Side-chain changes in a minibinder against a HicB antitoxin

The target was a HicB family antitoxin from a toxin-antitoxin system of Pseudomonadota.

Target sequence: MASPGKKSFPLRIDPVLWTEIERLAAQELRSANAQVEFLLREALERRGRLPPRGGAAEPPTAESVDG

Starting minibinder: SNEDEEELIRVTVNIPLEIVKDLEELVEEGKELVKNEGKGLSLFELIAVIIFAEIYRILLKERGFTDAEIAAELTKRRTKYAKDVIAAERAAAQ

In silico complex, binder last:
């Protein structure tokens, strides 16, 4: 199935900044594309555009210590 | 001189539609603010400027800059970076 819910963009970026994106993505164990998504979300939240994380993703399992 | 303008690369990114929608709202607000003075930033240009600002903020924070110092530095550098991105877009558009 195609990747619904996302749009493809040709980003024009300073190669030094792209290298920094790749380094940050590796530190966070995410793809470079996911790092771009994260940076955009941070910026939008800073500008008051995104709501606080009130729309929950699936919560983790209730706390459990079973093996 | 061989040291001339910044050279930008093109990288394809996939952005969730909800983020695109919010970014498009920012683009429209920018167009309204600059109506007859210019076009404002396109979606491409806005994304590039935002990413620049976020990365540079992280780097300055790691260097121990205060929030006030970071804000001042970002204001200066963001304006210059936006001009460079606009110039590159105009050259490509012919």
């Amino acid at each position: 199935m195609a990747s619904p819910g996302k749009k493809s963009f040709p980003l024009r970026i300073d190669p030094v900044l792209w290298t920094e994106i790749e380094r940050l993505a590796a530190q966070e164990l995410r793809s470079a594309n996911a790092q771009v998504e994260f940076l955009l979300r941070e910026a939008l939240e800073r500008r008051g555009r995104l709501p606080p994380r009130g729309g929950a993703a699936e919560p983790p399992t209730a706390e459990s210590v079973d093996g | 001189s061989n040291e001339d303008e910044e050279e930008l690369i093109r990288v394809t990114v996939n952005i969730p539609l909800e983020i695109v929608k919010d970014l498009e709202e920012l683009v429209e607000e920018g167009k309204e603010l600059v109506k007859n003075e210019g076009k404002g930033l396109s979606l491409f240009e806005l994304i590039a400027v935002i990413i620049f600002a976020e990365i540079y903020r992280i780097l300055l924070k790691e260097r121990g800059f205060t929030d006030a110092e970071i804000a001042a530095e970002l204001t200066k550098r963001r304006t210059k970076y936006a001009k460079d991105v606009i110039a590159a877009e105009r050259a490509a558009a012919q």

All structures and binding changes described here came from a model's predictions, not from measurements.

The first variant applied I9→L/E24→M to the starting design, which served as the initial reference. In the binder's strand, I9 paired its backbone with target I13 and lay against target I13, P15 and W18, while E24, in the first helix, had no lasting contact. Predicted binding was about the same, and neither mutation was kept. L9 preserved the backbone pairing and most of the packing, suggesting that either aliphatic shape fit. M24 stayed off the interface.

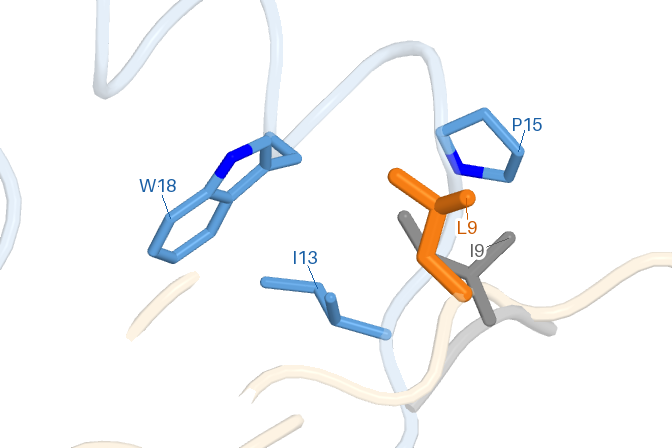
I9→L near target I13, P15 and W18, with the old side chain in gray, the new one in orange and target residues in blue. Only one of the repeated predictions is pictured each time, with dashes for its possible hydrogen bonds; the description keeps to bonds found in a majority of the models.

Next came N14→W/I58→L. The strand residue N14 touched target K6 and hydrogen-bonded through its backbone to target N33, and I58, in the second helix, rested on target L24. The variant ranked level with the reference and was set aside. W14 retained the hydrogen bond and spread across target K6, S8 and N33, whereas L58 only grazed target L24 and L39. A bond made by the backbone can survive a side-chain swap, which may explain the tolerance for tryptophan.

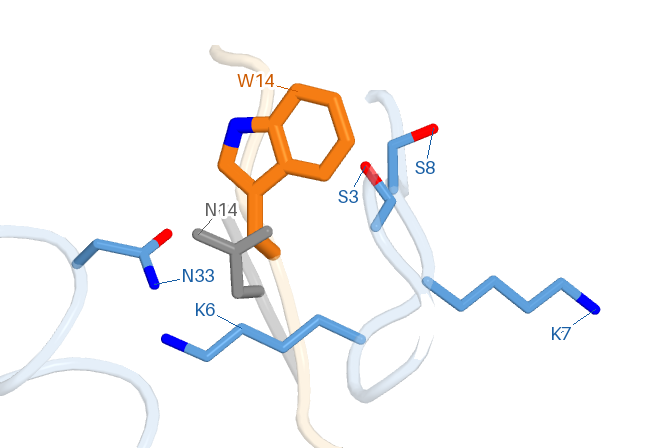
N14→W beside target K6, S8 and N33.

E29→Y/L59→N altered a first-helix glutamate that formed a salt bridge with target R49 and a second-helix leucine that leaned on target E20. The calculation showed no real preference, so the reference stood. Y29 brushed target L50, P51 and P52, and N59 hydrogen-bonded to target E20. Either the salt bridge mattered little or the new contacts made up for it.

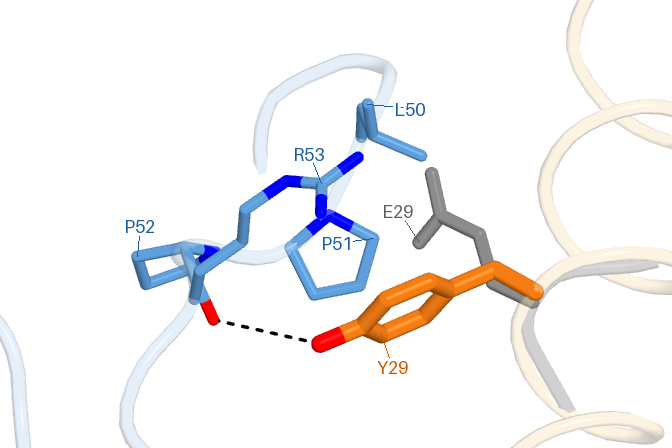
E29→Y near target L50, P51 and P52, with the old binder superimposed on the new pose.

In I15→N/I47→W, two isoleucines changed. I15, in the strand, paired with the backbone of target K7 and touched target F9 and L40, while I47 reached target F9 and L11 from the second helix. This variant was predicted to bind far more weakly and was dropped. The model could not place it reliably, leaving no new contacts to interpret. A polar amide and a bulky ring may each have disturbed the nonpolar cluster around target F9, but their effects could not be separated.

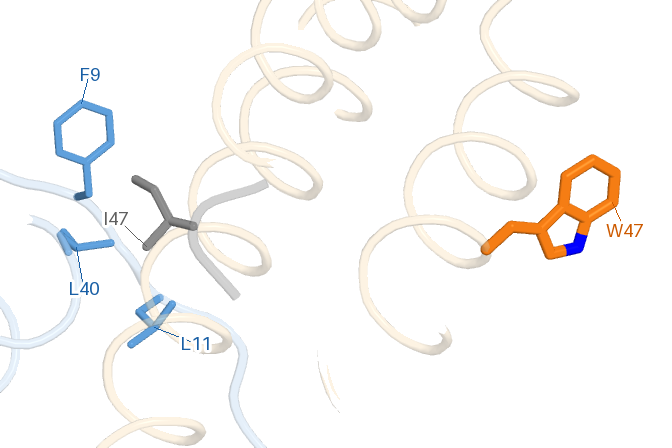
I47→W with target F9, L11 and L40, the variant overlaid on the earlier design's pose.

E29→D/I51→K shortened the acid paired with target R49 and replaced a second-helix isoleucine that contacted target I21. The calculation strongly disfavored the pair, and it was discarded. D29 still made the salt bridge. K51 sat among target L11, V36 and L40, and the binder's neighboring I50, E54 and T55-site isoleucine each lost some packing. Burying a charge among hydrocarbon side chains is costly, so the lysine was the likelier cause, though it was not tested alone.

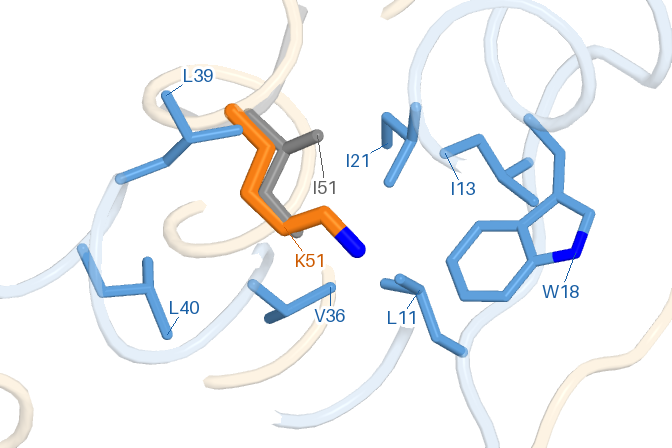
I51→K amid target L11, I21, V36 and L40.

V11→L/F44→Y involved a strand valine, which paired with the backbone of target L11 and touched target W18, and a second-helix phenylalanine lying on target F9 and P10. The ranking hardly moved, and the reference was retained. Both replacements reproduced the old contacts, with some repacking nearby. These sites apparently had room for an extra carbon or hydroxyl group.

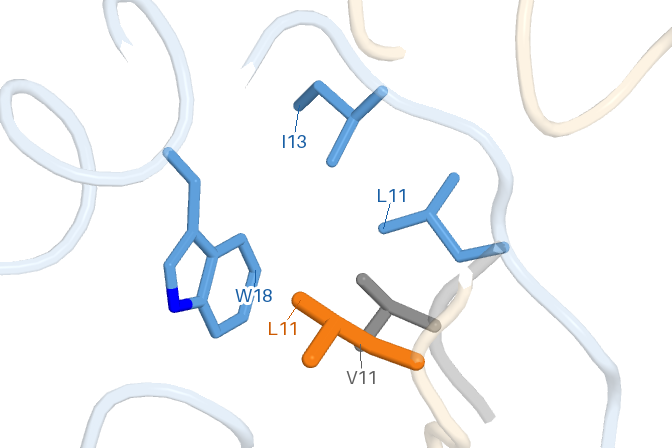
V11→L next to target L11, I13 and W18.

F44→K/D84→R exchanged that same ring on target F9 and P10 for lysine, and reversed the charge of a third-helix aspartate with no consistent target contact. The variant was predicted to bind more tightly and became the reference. R84 formed a salt bridge with target D14, while K44 only skimmed target F9, P10 and L11. The new charge pair was a plausible source of the gain, but neither mutation was tried separately.

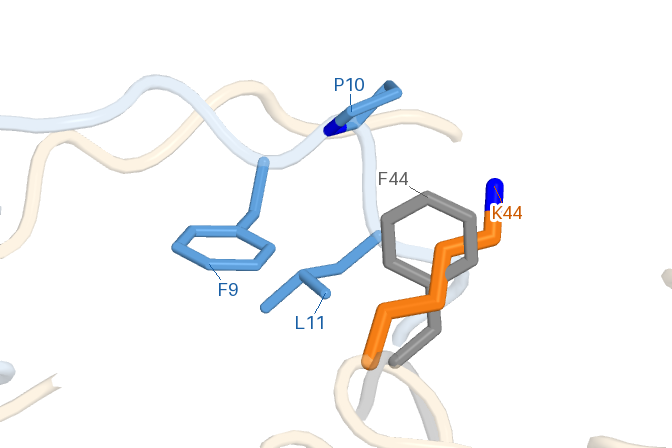
F44→K alongside target F9, P10 and L11.

E6→W/D22→E followed. The binder's loop residue E6 sat near the similarly charged target D14, and D22, in the first helix, touched target L44. This combination ranked higher, and both mutations were carried forward. W6 had no stable contact, while the longer E22 reached target R49 as well as L44. Relief of repulsion or the added reach toward an arginine could have helped, and the contacts did not settle which.

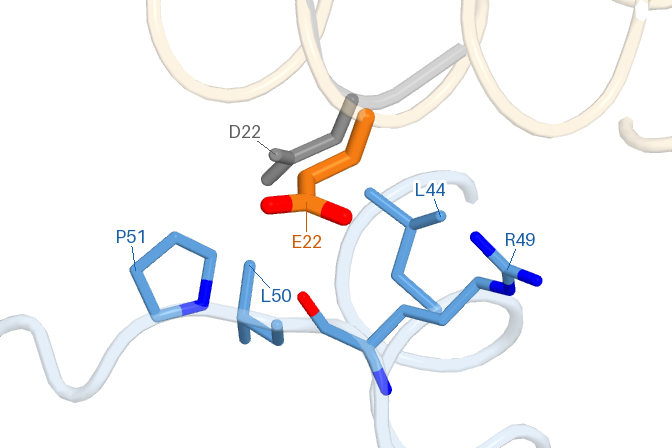
D22→E near target L44 and R49.

The single mutation R10→L removed a strand arginine that lay against another positive side chain, target R12. Predicted binding was essentially unchanged, so the arginine stayed. L10 nestled against target P10 and R12. Arginines can stack with their charges exposed to water, so perhaps the original pairing had cost little.

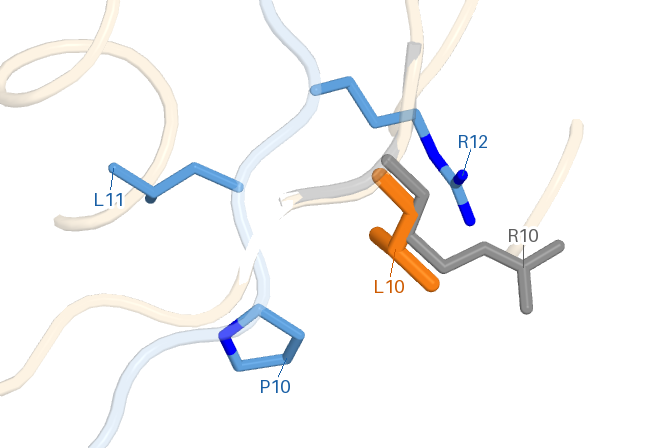
R10→L facing target P10, L11 and R12.

R10→L/L17→K repeated that mutation and added one at the start of the first helix, where the binder's L17 touched target G5 and K6 and made a backbone hydrogen bond to that glycine. The variant was about as likely to bind as the reference, by the model, and was not adopted. L10 behaved as before. K17 lost the contact with target K6 but held on to target G5, suggesting that the backbone mattered more here than the side chain.

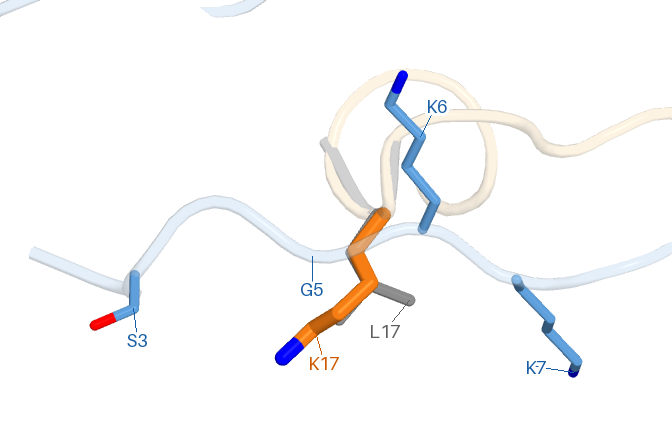
The binder's L17→K beside target G5, K6 and K7.

E22→L/E29→I replaced two first-helix glutamates. E22 had rested against target L44 and R49, and E29 had formed a salt bridge with the same arginine. The pair was predicted to impair binding severely and was rejected. No dependable pose emerged, so contacts could not explain the result. One possibility was that two sizable hydrophobic side chains were poorly suited to this charged edge of the interface.

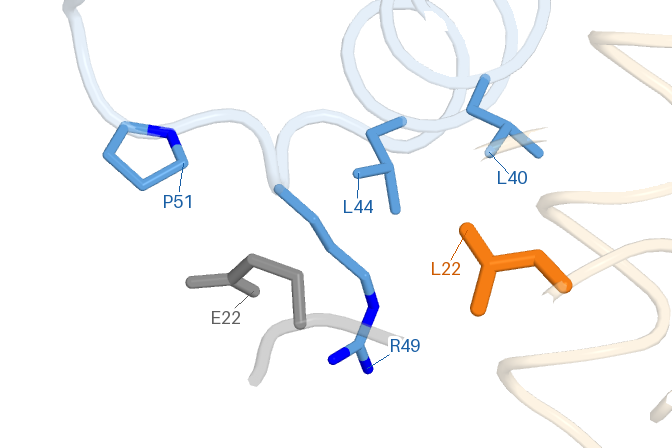
E22→L with target L40, L44 and R49, the variant overlaid on the earlier design's pose.

W6→D put an acid back in the binder's loop, replacing a tryptophan that had no steady partner. It ranked alongside the reference, which kept W6. D6 made no lasting contact either. Tryptophan itself therefore seemed unnecessary, and the earlier gain may have come from E22 or from losing glutamate in particular at position 6.

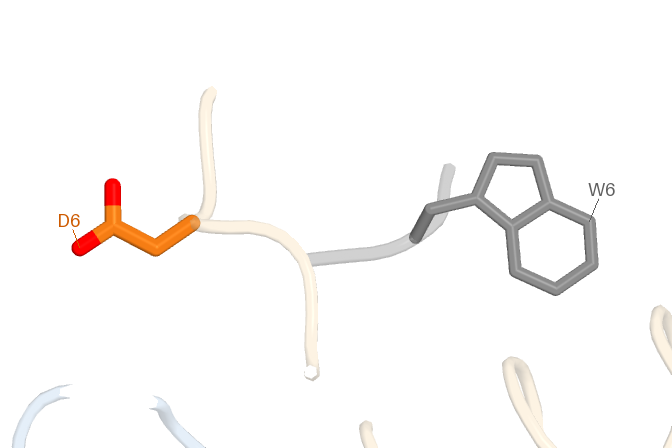
W6→D, with the old binder superimposed on the new pose and no target residue near enough to draw.

W6→E/Y81→V restored the original glutamate at that free loop position and changed a third-helix tyrosine that lay on target D14 and hydrogen-bonded to its backbone. By the model, this variant was less likely to bind, and it was not kept. Neither new residue engaged the target, and the salt bridge from R84 to target D14 also disappeared. Since aspartate had been tolerated at position 6, losing the tyrosine was the more likely cause, although a cost from E6 could not be excluded.

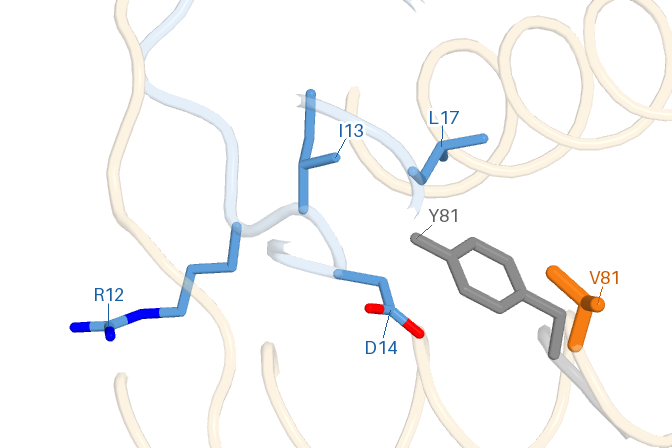
Y81→V near target R12, D14 and L17.

F52→G/E54→S trimmed two residues in the second helix. F52 contacted target L17, while E54 lay along target L39 and A43 and formed a salt bridge with target R46. The calculation was largely indifferent, leaving the reference in place. G52 scarcely reached the target, and S54 kept only the contact with target L39. The binder's Y56 and Y81 now touched target L17, however, and may have compensated for the missing ring.

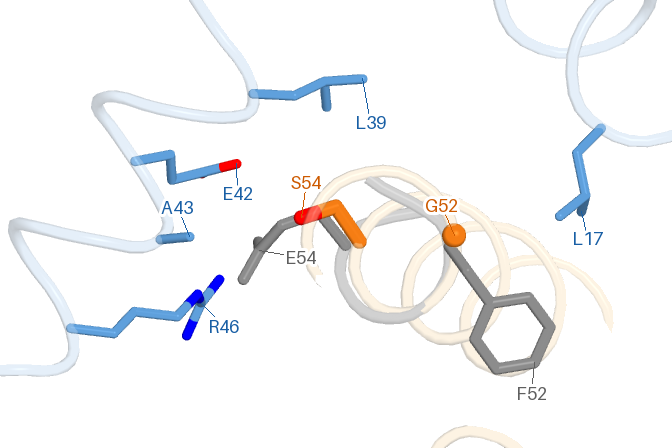
E54→S and F52→G with target L17, L39, A43 and R46.

L8→I/I15→W changed a loop leucine lying across target R12, I13 and D14, together with the strand isoleucine that met target F9 and L40. The variant ranked lower and was left behind. I8 no longer reached target D14. W15 kept its backbone pairing and added contacts with target V36 and E37, but the binder's V13 lost target W18 and V36, and its N14 lost a hydrogen bond to target S8. The large ring may have crowded its strand neighbors, though I8 could have contributed to the decline.

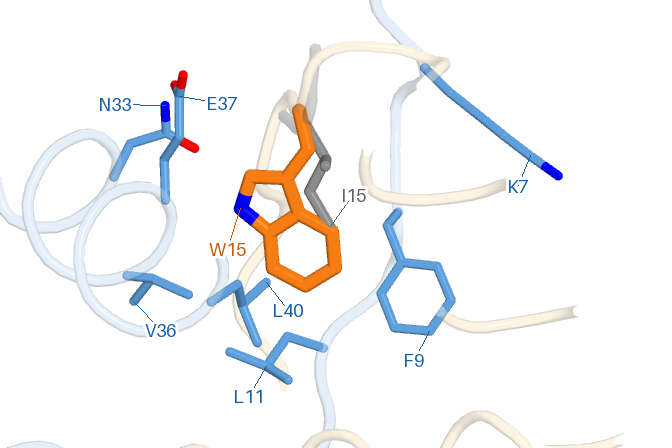
I15→W among target F9, V36, E37 and L40.

I55→T placed a smaller, more polar residue in the second helix, where isoleucine touched target L17, I21 and L39. This mutation was predicted to improve binding and joined the reference. T55 stayed against target L17 and I21 but released target L39. Elsewhere, the binder's L23 gained a contact with target L40 and its V13 lost one with target W18. The smaller branched side chain may have let the helices settle more comfortably, but the contacts offered no clear explanation.

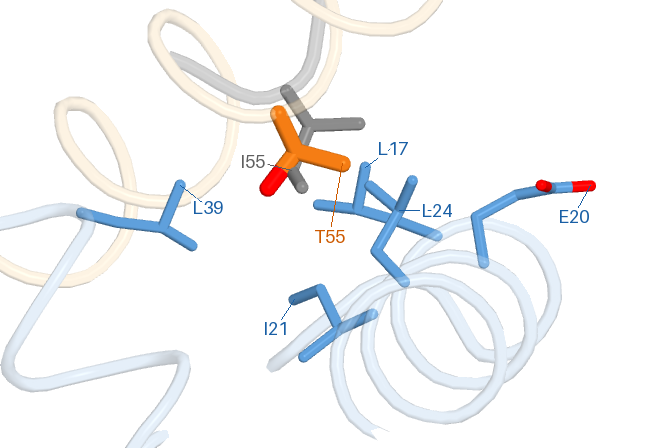
I55→T with target L17, E20, I21 and L39.

E22→N/E29→V removed two first-helix acids that both now formed salt bridges with target R49, with E22 also touching target L44. Predicted binding stayed about the same, and the glutamates were retained. N22 still met target L44, and V29 made only glancing contact with target R49. These salt bridges thus appeared dispensable. The steep fall with E22→L/E29→I probably reflected the particular residues introduced more than the lost charges.

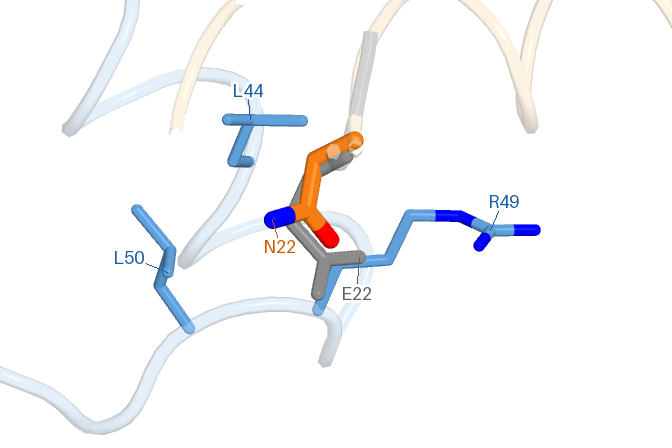
E22→N beside target L44, R49 and L50.

The best design overall carried E6→W/D22→E/F44→K/I55→T/D84→R. It ranked far higher than the start, and its interface was predicted with confidence.

Final minibinder: SNEDEWELIRVTVNIPLEIVKELEELVEEGKELVKNEGKGLSLKELIAVIIFAETYRILLKERGFTDAEIAAELTKRRTKYAKRVIAAERAAAQ

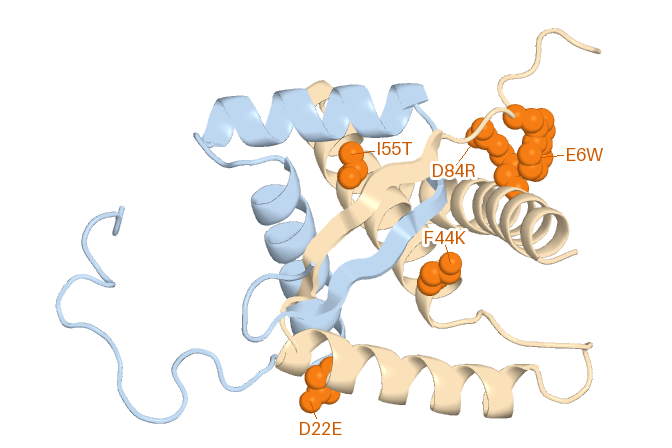
The whole final complex, with the target in pale blue, the binder in pale orange and side chains that differ from the start as orange spheres.

Against this target, the predictions favored a binder strand whose positions 9, 11, 13 and 15 paired with the backbone of target I13, L11, F9 and K7. Medium-sized aliphatic side chains suited these sites, and leucine was accepted at 9 and 11. The binder's I15, I47 and I51 covered the nonpolar surface formed by target F9, L11, V36 and L40. Every variant that put a polar, charged or much larger residue at one of those three positions was disfavored, although each carried a second mutation.

Around that core, the calculation preferred threonine to isoleucine at binder position 55, the only gain traced to a single mutation. It also favored designs with Y81 and R84 meeting target D14, and did not require an aromatic ring at binder position 44. Near target R49, glutamates at binder positions 22 and 29 were suitable but replaceable, with the leucine and isoleucine pair the combination to avoid. Binder positions 10, 14, 17, 52, 54, 58 and 59 tolerated the substitutions tried, with little change in predicted binding.